The target is the Staphylococcus aureus phosphoribosylformylglycinamidine synthase subunit PurQ: MKFAVLVFPGSNCDRDMFNAAIKSGVEAEYVDYRETSLSGFDGVLIPGGFSFGDYLRSGAMASVAPIISEVKRLAAEGKPVLGVCNGFQILTEIGLLPGALLHNDSHLFISRNEELEIVNNHTAFTNLYEQGEKVIYPVAHGEGHYYCTDEIYQQLKANNQIILKYVNNPNGSYDDIAGIVNEKGNVCGMMPHPERALETLLGTDSGVKLFEAMVKSWREQHV

The starting design is an 86-residue minibinder: LSEEDRKLITEVALILFQLHYAVMEGDEEDTRKYFEEYKRVAEKVKDEDVKKILKDFAEEFEKLKDKDEKLRLTAALIKRLIRILQ

In silico complex, binder last:
């Protein structure tokens, strides 16, 4: 199994994402956002940790970057796609996930550890967690407020697409939603950073199981 | 727009994201590097209306000294190129 870790201008979470893939026992390669092919990859990791300041959103880059066509192709093939923070924003902008990310209710940047609840452990990303398990992932965002219409929300609930919720909602996200999957369950977006929860030194290694679940799920699909 | 010009304009837009980030960080070396790359790729565009847009940016960017004005200018061009590509 081999992950593509996308690299954007100023990305700092790409290294954390690369390390998470390696720690789970699979190959990973960095793929610059200017590249045109994801051939030979079994999954895509779309890191966050970048900003274009007040004048540009990450969605603008997604609308022109040719690598995005390849992300959509891999997603359509049923391959795992994980977008964290800016990566989640990109996945909503390109239509692979429903909803949108808005400015935090406070209009302030938030950077801290957050307690989260695994609310659906029957996905390719969560099948190594217990149902209702509390985890700690760091957050670092100014546009982390997940929004969707009531109609989309009812669809998310009916299809068990909500996987992660904030215990103490830091940003005003609709129904405390911190992470979702698409209807097929192969595309996942979340605002908290599991790739920064790999060591027990100052918190938890509770993010490790997310990356291991992706590997386990891939192996179960490939006989 | 020709297929070749679409490809070149896409490449220019991607370089502009690098330039925008370099200006934002105050990285003078990378700002110079990506501005030179911008100019090299921009001159290959054949569409006359787009050529003028790209040339006007280069001239104005060189005149600006203020970081925030440079960021506004680069962001405005990126948004304009996105509209042209769509």
């Amino acid at each position: 199994m081999k992950f593509a870790v996308l690299v954007f201008p100023g990305s700092n979470c790409d290294r954390d994402m690369f390390n998470a893939a390696i720690k789970s026992g699979v190959e990973a390669e960095y793929v610059d956002y200017r590249e045109t092919s994801l051939s030979g990859f079994d999954g895509v990791l779309i890191p966050g940790g970048f900003s274009f300041g007040d004048y540009l959103r990450s969605g603008a880059m997604a609308s022109v970057a040719p690598i995005i066509s390849e992300v959509k192709r891999l997603a359509a093939e049923g391959k795992p796609v994980l977008g964290v923070c800016n990566g989640f924003q990109i996945l909503t902008e390109i239509g692979l996930l429903p909803g949108a990310l808005l400015h935090n209710d406070s209009h302030l940047f938030i950077s801290r550890n957050e307690e989260l609840e695994i609310v659906n452990n029957h996905t390719a990303f969560t099948n190594l967690y217990e149902q209702g398990e509390k985890v700690i992932y760091p957050v670092a965002h100014g546009e982390g407020h997940y929004y969707c219409t009531d109609e989309i929300y009812q669809q998310l609930k009916a299809n068990n697409q909500i996987i992660l919720k904030y215990v103490n909602n830091p940003n005003g996200s609709y129904d405390d939603i911190a992470g979702i999957v698409n209807e097929k369950g192969n595309v996942c977006g979340m605002m908290p950073h599991p790739e920064r929860a790999l060591e027990t030194l100052l918190g938890t290694d509770s993010g490790v199981k997310l990356f291991e679940a992706m590997v386990k799920s891939w192996r179960e699909q490939h006989v | 727009l020709s297929e070749e010009d679409r490809k070149l304009i896409t490449e220019v837009a991607l370089i502009l994201f690098q330039l925008h980030y370099a200006v934002m960080e105050g990285d003078e070396e990378d700002t110079r590097k990506y501005f030179e790359e911008y100019k090299r790729v921009a001159e290959k565009v054949k569409d006359e209306d787009v050529k003028k847009i790209l040339k006007d940016f280069a001239e104005e960017f060189e005149k600006l000294k203020d970081k925030d004005e440079k960021l506004r200018l680069t962001a405005a061009l990126i948004k304009r190129l996105i509209r042209i590509l769509q």

The site on PurQ consists largely of loops, which present P9 and G10, Y33 and R34, and F52, Y55 and L56, together with a helical stretch bearing A60, M61 and V64. The binder lays helix 1 across this surface and sets helix 4 mainly against target Y55 and L56, while its E37, on helix 2, forms a salt bridge with target R34. All structures and effects on binding described here come from computation, not measurement. Each mutant is built from and compared with the baseline, the best design up to that point.

Consider A13W, which replaces a helix 1 alanine that only grazes target V64. Predicted binding is far worse, and the change is discarded. The mutant cannot be placed reliably on the target, so its contacts are unknown, but the indole ring is plausibly too large for the space beside the target helix.

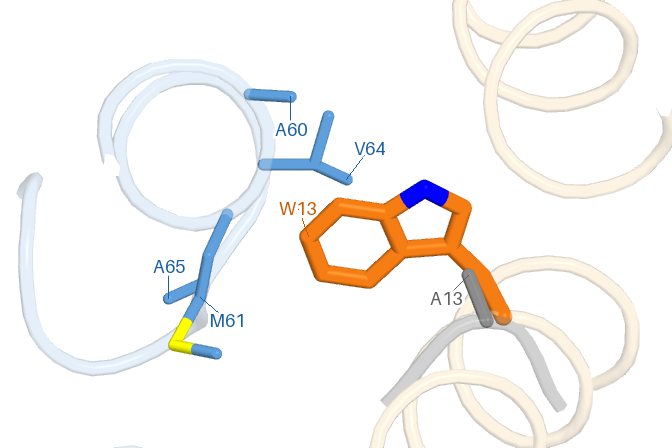
Binder change A13W near target A60, M61, V64 and A65, with the old side chain in gray, the new one in orange and target residues in blue. In every panel, a dashed line is a polar contact in that particular model; the description keeps to bonds found in a majority of the models.

The next mutant combines Y21Q, D68V and I78W. In the baseline, Y21 on helix 1 rests on target P9 and G10; on helix 4, D68 contacts and hydrogen-bonds to target Y55, and I78 lies against target L56. Together the changes render the binder far less sticky in the prediction, and none is kept. No dependable binding geometry emerges. A lost ring, a lost hydrogen bond and added bulk could each contribute.

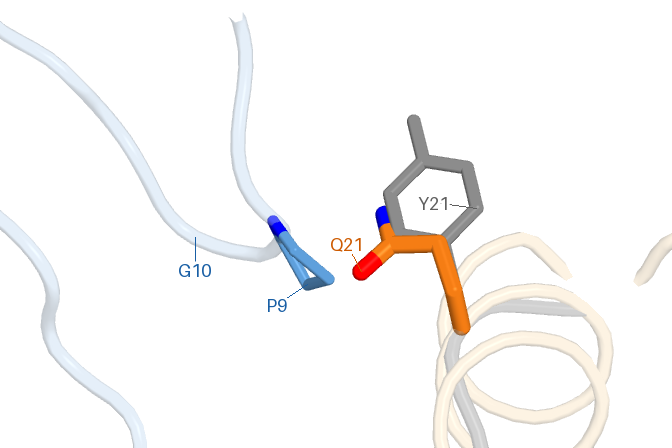
Binder change Y21Q beside target P9 and G10, with the old binder superimposed on the new pose.

K79E alters a helix 4 lysine that hydrogen-bonds to the backbone of target Y55. If it is introduced, the predicted result is impaired binding, so the lysine stays. The glutamate merely brushes target L56 and A60. Binder A13, F17 and Y21 gain packing, but A75 and I82 lose some, and the salt bridge from E37 to target R34 disappears. A carboxylate may be poorly suited to this largely nonpolar patch, shifting how the binder sits.

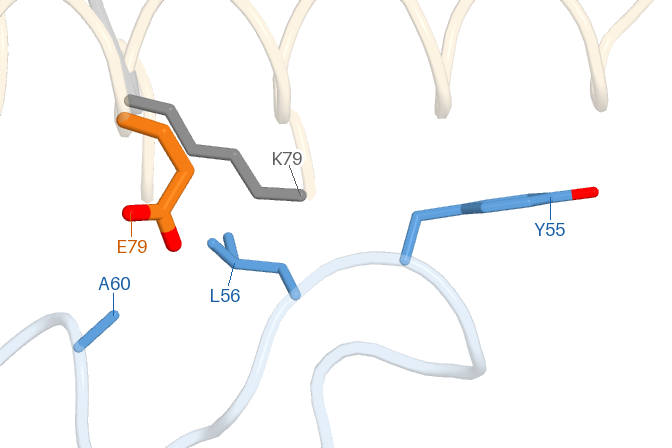
Binder change K79E with target Y55, L56 and A60.

Another mutant carries M24Y, D68F and I82T, at positions that contact target S51 and F52, Y55, and A60 and V64, respectively. It is predicted to bind far less readily, and the baseline stands. The modelled complex is too uncertain to interpret, leaving crowding by the new rings and loss of the isoleucine's nonpolar surface as possibilities that cannot be separated.

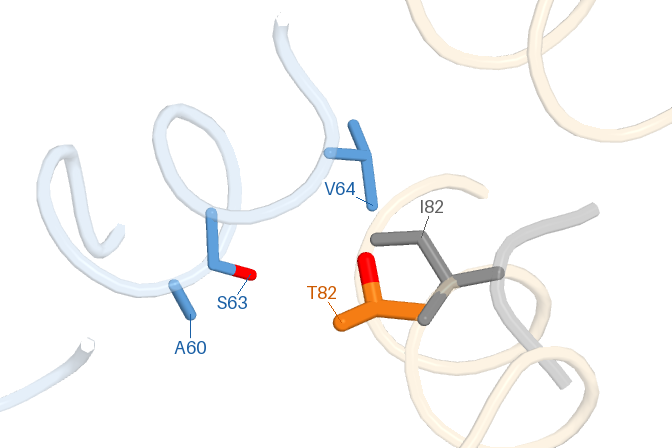
Binder change I82T with target A60, S63 and V64.

H20L replaces a helix 1 histidine that sits against target F52 and L56 and hydrogen-bonds to the F52 backbone. Once it is made, the binder is expected to grip more tightly, and this mutant becomes the baseline. Leucine retains the packing without the hydrogen bond. Binder F17 gains target V64, and binder K79 trades its hydrogen bond for packing against target L56, although binder A75 and I82 lose some contact. The likely explanation is that this hydrophobic patch prefers an aliphatic side chain to a polar ring.

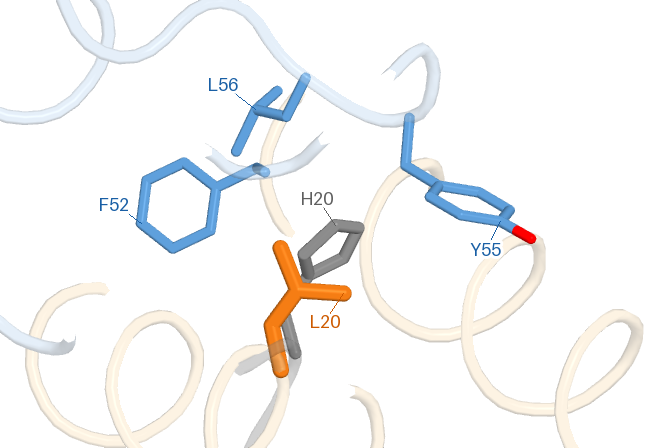
Binder change H20L with target F52, Y55 and L56.

Consider next L14R, Y21T and I82S. Binder L14, on helix 1, has a backbone hydrogen bond to target Y33 and lies among target Y33, R34, V64, A65 and P66. Binder Y21 covers target P9 and G10, whereas binder I82 only skims the target helix. Computed binding falls sharply, and the changes are dropped. No trustworthy arrangement of the complex is found. Placing arginine near target R34 may be unfavorable, as may removing the ring at position 21, but neither is tested alone.

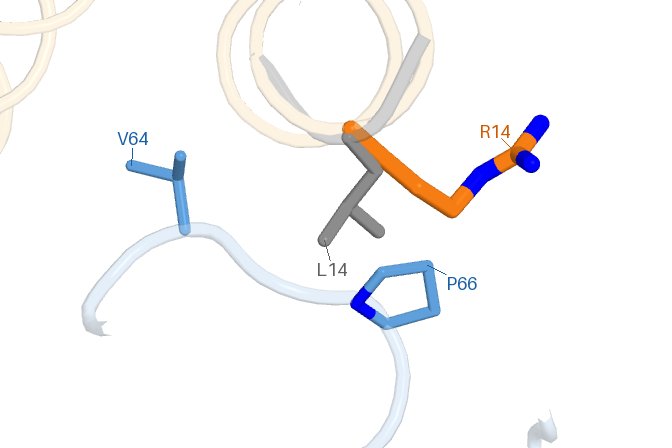
Binder change L14R near target V64 and P66, with the old binder overlaid on the new pose.

Q18Y exchanges a helix 1 glutamine that touches target P9 and Y33 and hydrogen-bonds to target R34. The change makes the modelled binder stickier and is carried forward. Tyrosine spreads over target P9, D32, Y33 and R34 and hydrogen-bonds to D32, while binder F17 loses contact with target V64. The ring probably offers these loops a broader surface, with a hydroxyl well suited to an aspartate partner.

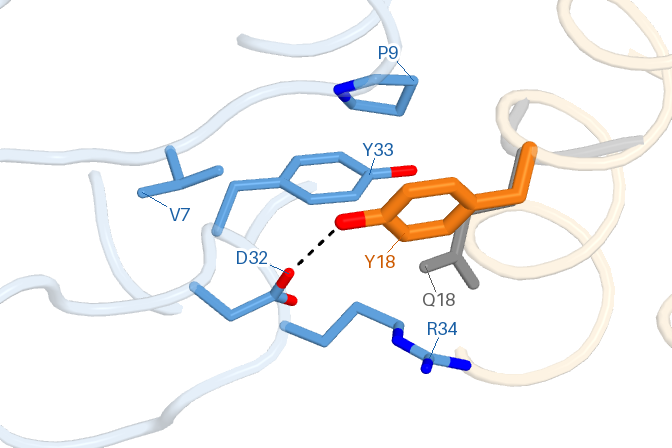
Binder change Q18Y among target V7, P9, D32, Y33 and R34.

Y18Q and L20H restore the starting residues facing the target's D32 loop and its F52 and L56, and R72K joins them at a helix 4 position that leans on target Y55. If all three are introduced, the computed verdict is weaker binding, so the baseline is retained. The earlier hydrogen bonds of binder Q18, H20 and K79 return, but glutamine packs only against target Y33. Since the new lysine still meets target Y55, the reversions are the likelier cause.

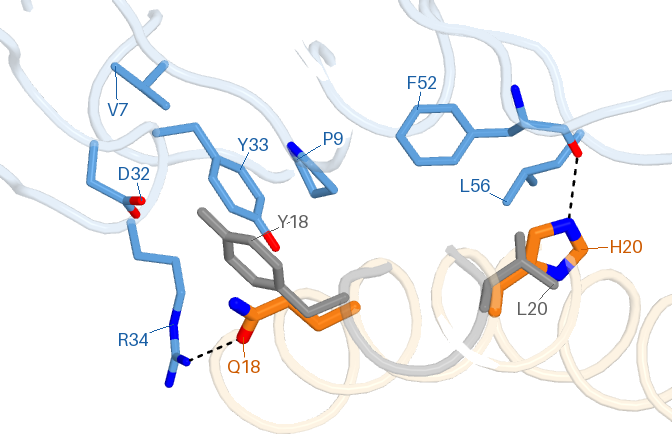
Binder changes Y18Q and L20H with target P9, D32, Y33, R34, F52 and L56.

Y18M, Y21H and K79L replace the tyrosines flanking target P9, the first of them bonded to target D32, and the lysine resting on target L56. So changed, the binder is predicted to bind less readily, and the mutant is set aside. Histidine and leucine keep their predecessors' partners, but methionine reaches only target P9 and Y33, and binder E37 loses its salt bridge. A weaker hold on target D32 and R34 is a reasonable explanation, though no single change can be blamed.

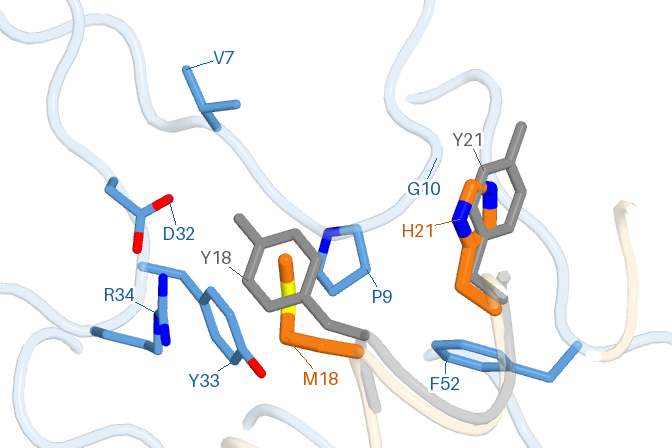
Binder changes Y18M and Y21H with target P9, G10, D32, Y33, R34 and F52.

L20Y puts an aromatic ring in place of the leucine against target F52 and L56. Once it is made, the predicted grip is probably looser, and leucine is kept. Tyrosine contacts target F52, Y55 and L56 and recovers the hydrogen bond to the F52 backbone, while binder Y21, A75 and K79 also gain interactions. These additions do not explain a decline, although tyrosine, like histidine, may pay a price for burying a polar group.

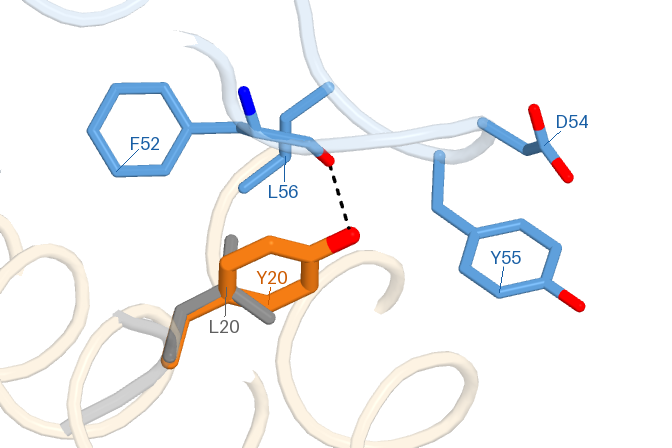
Binder change L20Y with target F52, D54, Y55 and L56.

Now consider L14Y, I15E and L20F, all on helix 1. L14 spans target Y33, R34 and V64 through P66, I15 scarcely reaches target R34, and L20 contacts target F52 and L56. Binding is predicted to be far worse, and the baseline is unchanged. The new tyrosine hydrogen-bonds to target D32, Y33 and R34, but binder Y18 loses its own bond to D32 and its packing against Y33 and R34. Glutamate finds no lasting partner, and phenylalanine touches target F52 and Y55 but leaves L56. The ring at position 14 may displace Y18, though the other changes could also matter.

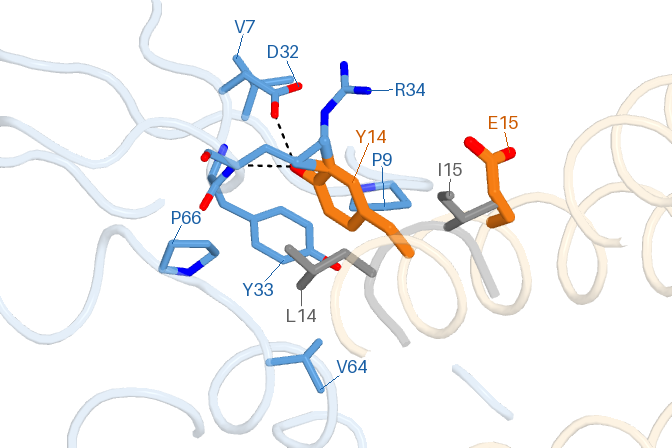
Binder changes L14Y and I15E with target P9, D32, Y33, R34, V64 and P66.

L14S, I15T and L71A shrink the leucine between target Y33 and V64, the isoleucine near target R34, and a helix 4 leucine on target Y55. In the prediction they render the binder stickier, and all three enter the baseline. Serine preserves the backbone hydrogen bond and contact with target Y33, R34 and P66, threonine hydrogen-bonds to target R34, and alanine still touches target Y55. Binder T10, A13 and F17 now meet target V64. A smaller residue at position 14 may let helix 1 settle closer, but the gain belongs to the combination.

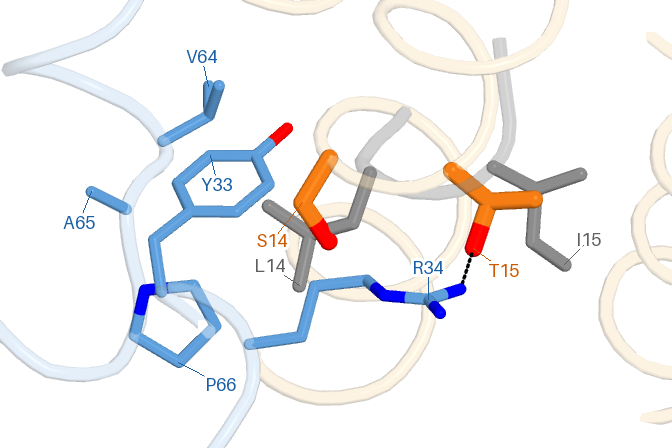
Binder changes L14S and I15T with target Y33, R34, V64, A65 and P66.

T10I, V12A and R72K affect a helix 1 threonine on target V64, a nearby valine without persistent target contact, and the arginine on target Y55. If they are introduced together, the expected result is a slight improvement in binding, and they are adopted. Isoleucine reaches target P66 as well as V64, while alanine makes no stable contact and lysine keeps the arginine's partner. The added nonpolar packing is a plausible source of the gain, although it is not isolated.

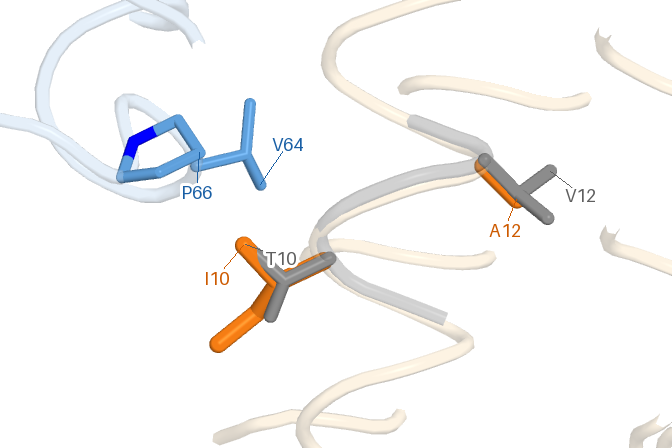
Binder changes T10I and V12A with target V64 and P66.

E28D shortens a helix 2 glutamate that makes no sustained contact with the target. Carrying it, the binder is predicted to bind about as before, and the change is not retained. Aspartate likewise finds no partner, consistent with a conservative change outside the interface.

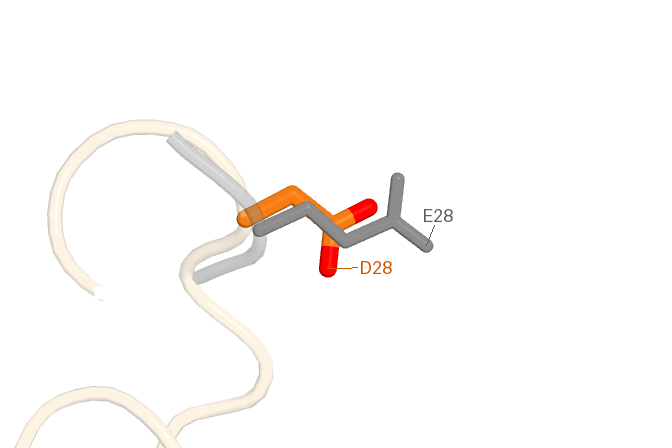
Binder change E28D, with no target residue near enough to be drawn.

The best design overall thus carries T10I, V12A, L14S, I15T, Q18Y, H20L, L71A and R72K. Its interface is modelled with confidence, and its predicted binding is far better than that of the starting design. Its sequence is: LSEEDRKLIIEAASTLFYLLYAVMEGDEEDTRKYFEEYKRVAEKVKDEDVKKILKDFAEEFEKLKDKDEKAKLTAALIKRLIRILQ

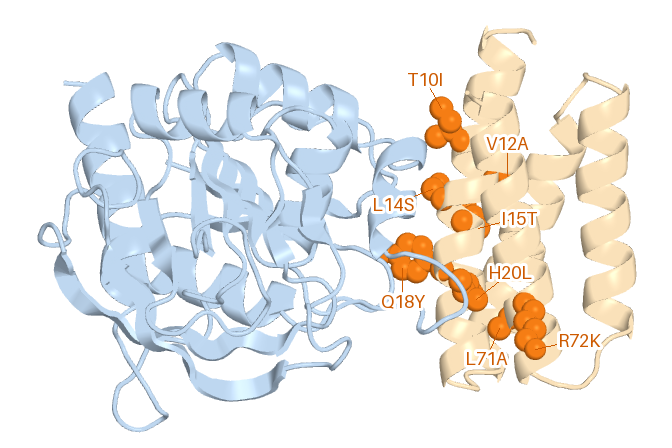
The whole final complex, with the target in pale blue, the binder in pale orange and side chains that differ from the start as orange spheres.

The predictions favor a binder whose helix 1 carries most of the interface. Tyrosine at position 18 covers target P9, Y33 and R34 and hydrogen-bonds to D32, while leucine at 20, alongside binder F17, suits hydrophobic target F52 and L56. Alanine is preferred to tryptophan at 13. Combined changes also support a small residue at 14, threonine at 15 facing target R34 and, more weakly, isoleucine at 10 against target V64 and P66. Binder Y21 appears worth keeping over target P9 and G10, although it is never changed alone, and the salt bridge from binder E37 to target R34 persists in every improved design. Helix 4 supports the interface around target Y55 and L56, retaining D68, I78 and K79 and accommodating alanine at 71 and lysine at 72.

The predictions disfavor bulk at binder position 13, glutamate at 79, and probably large side chains at 14 and polar rings at 20. Extra hydrogen bonds are not in themselves a guide, since several mutants gain them and are still predicted to bind less well.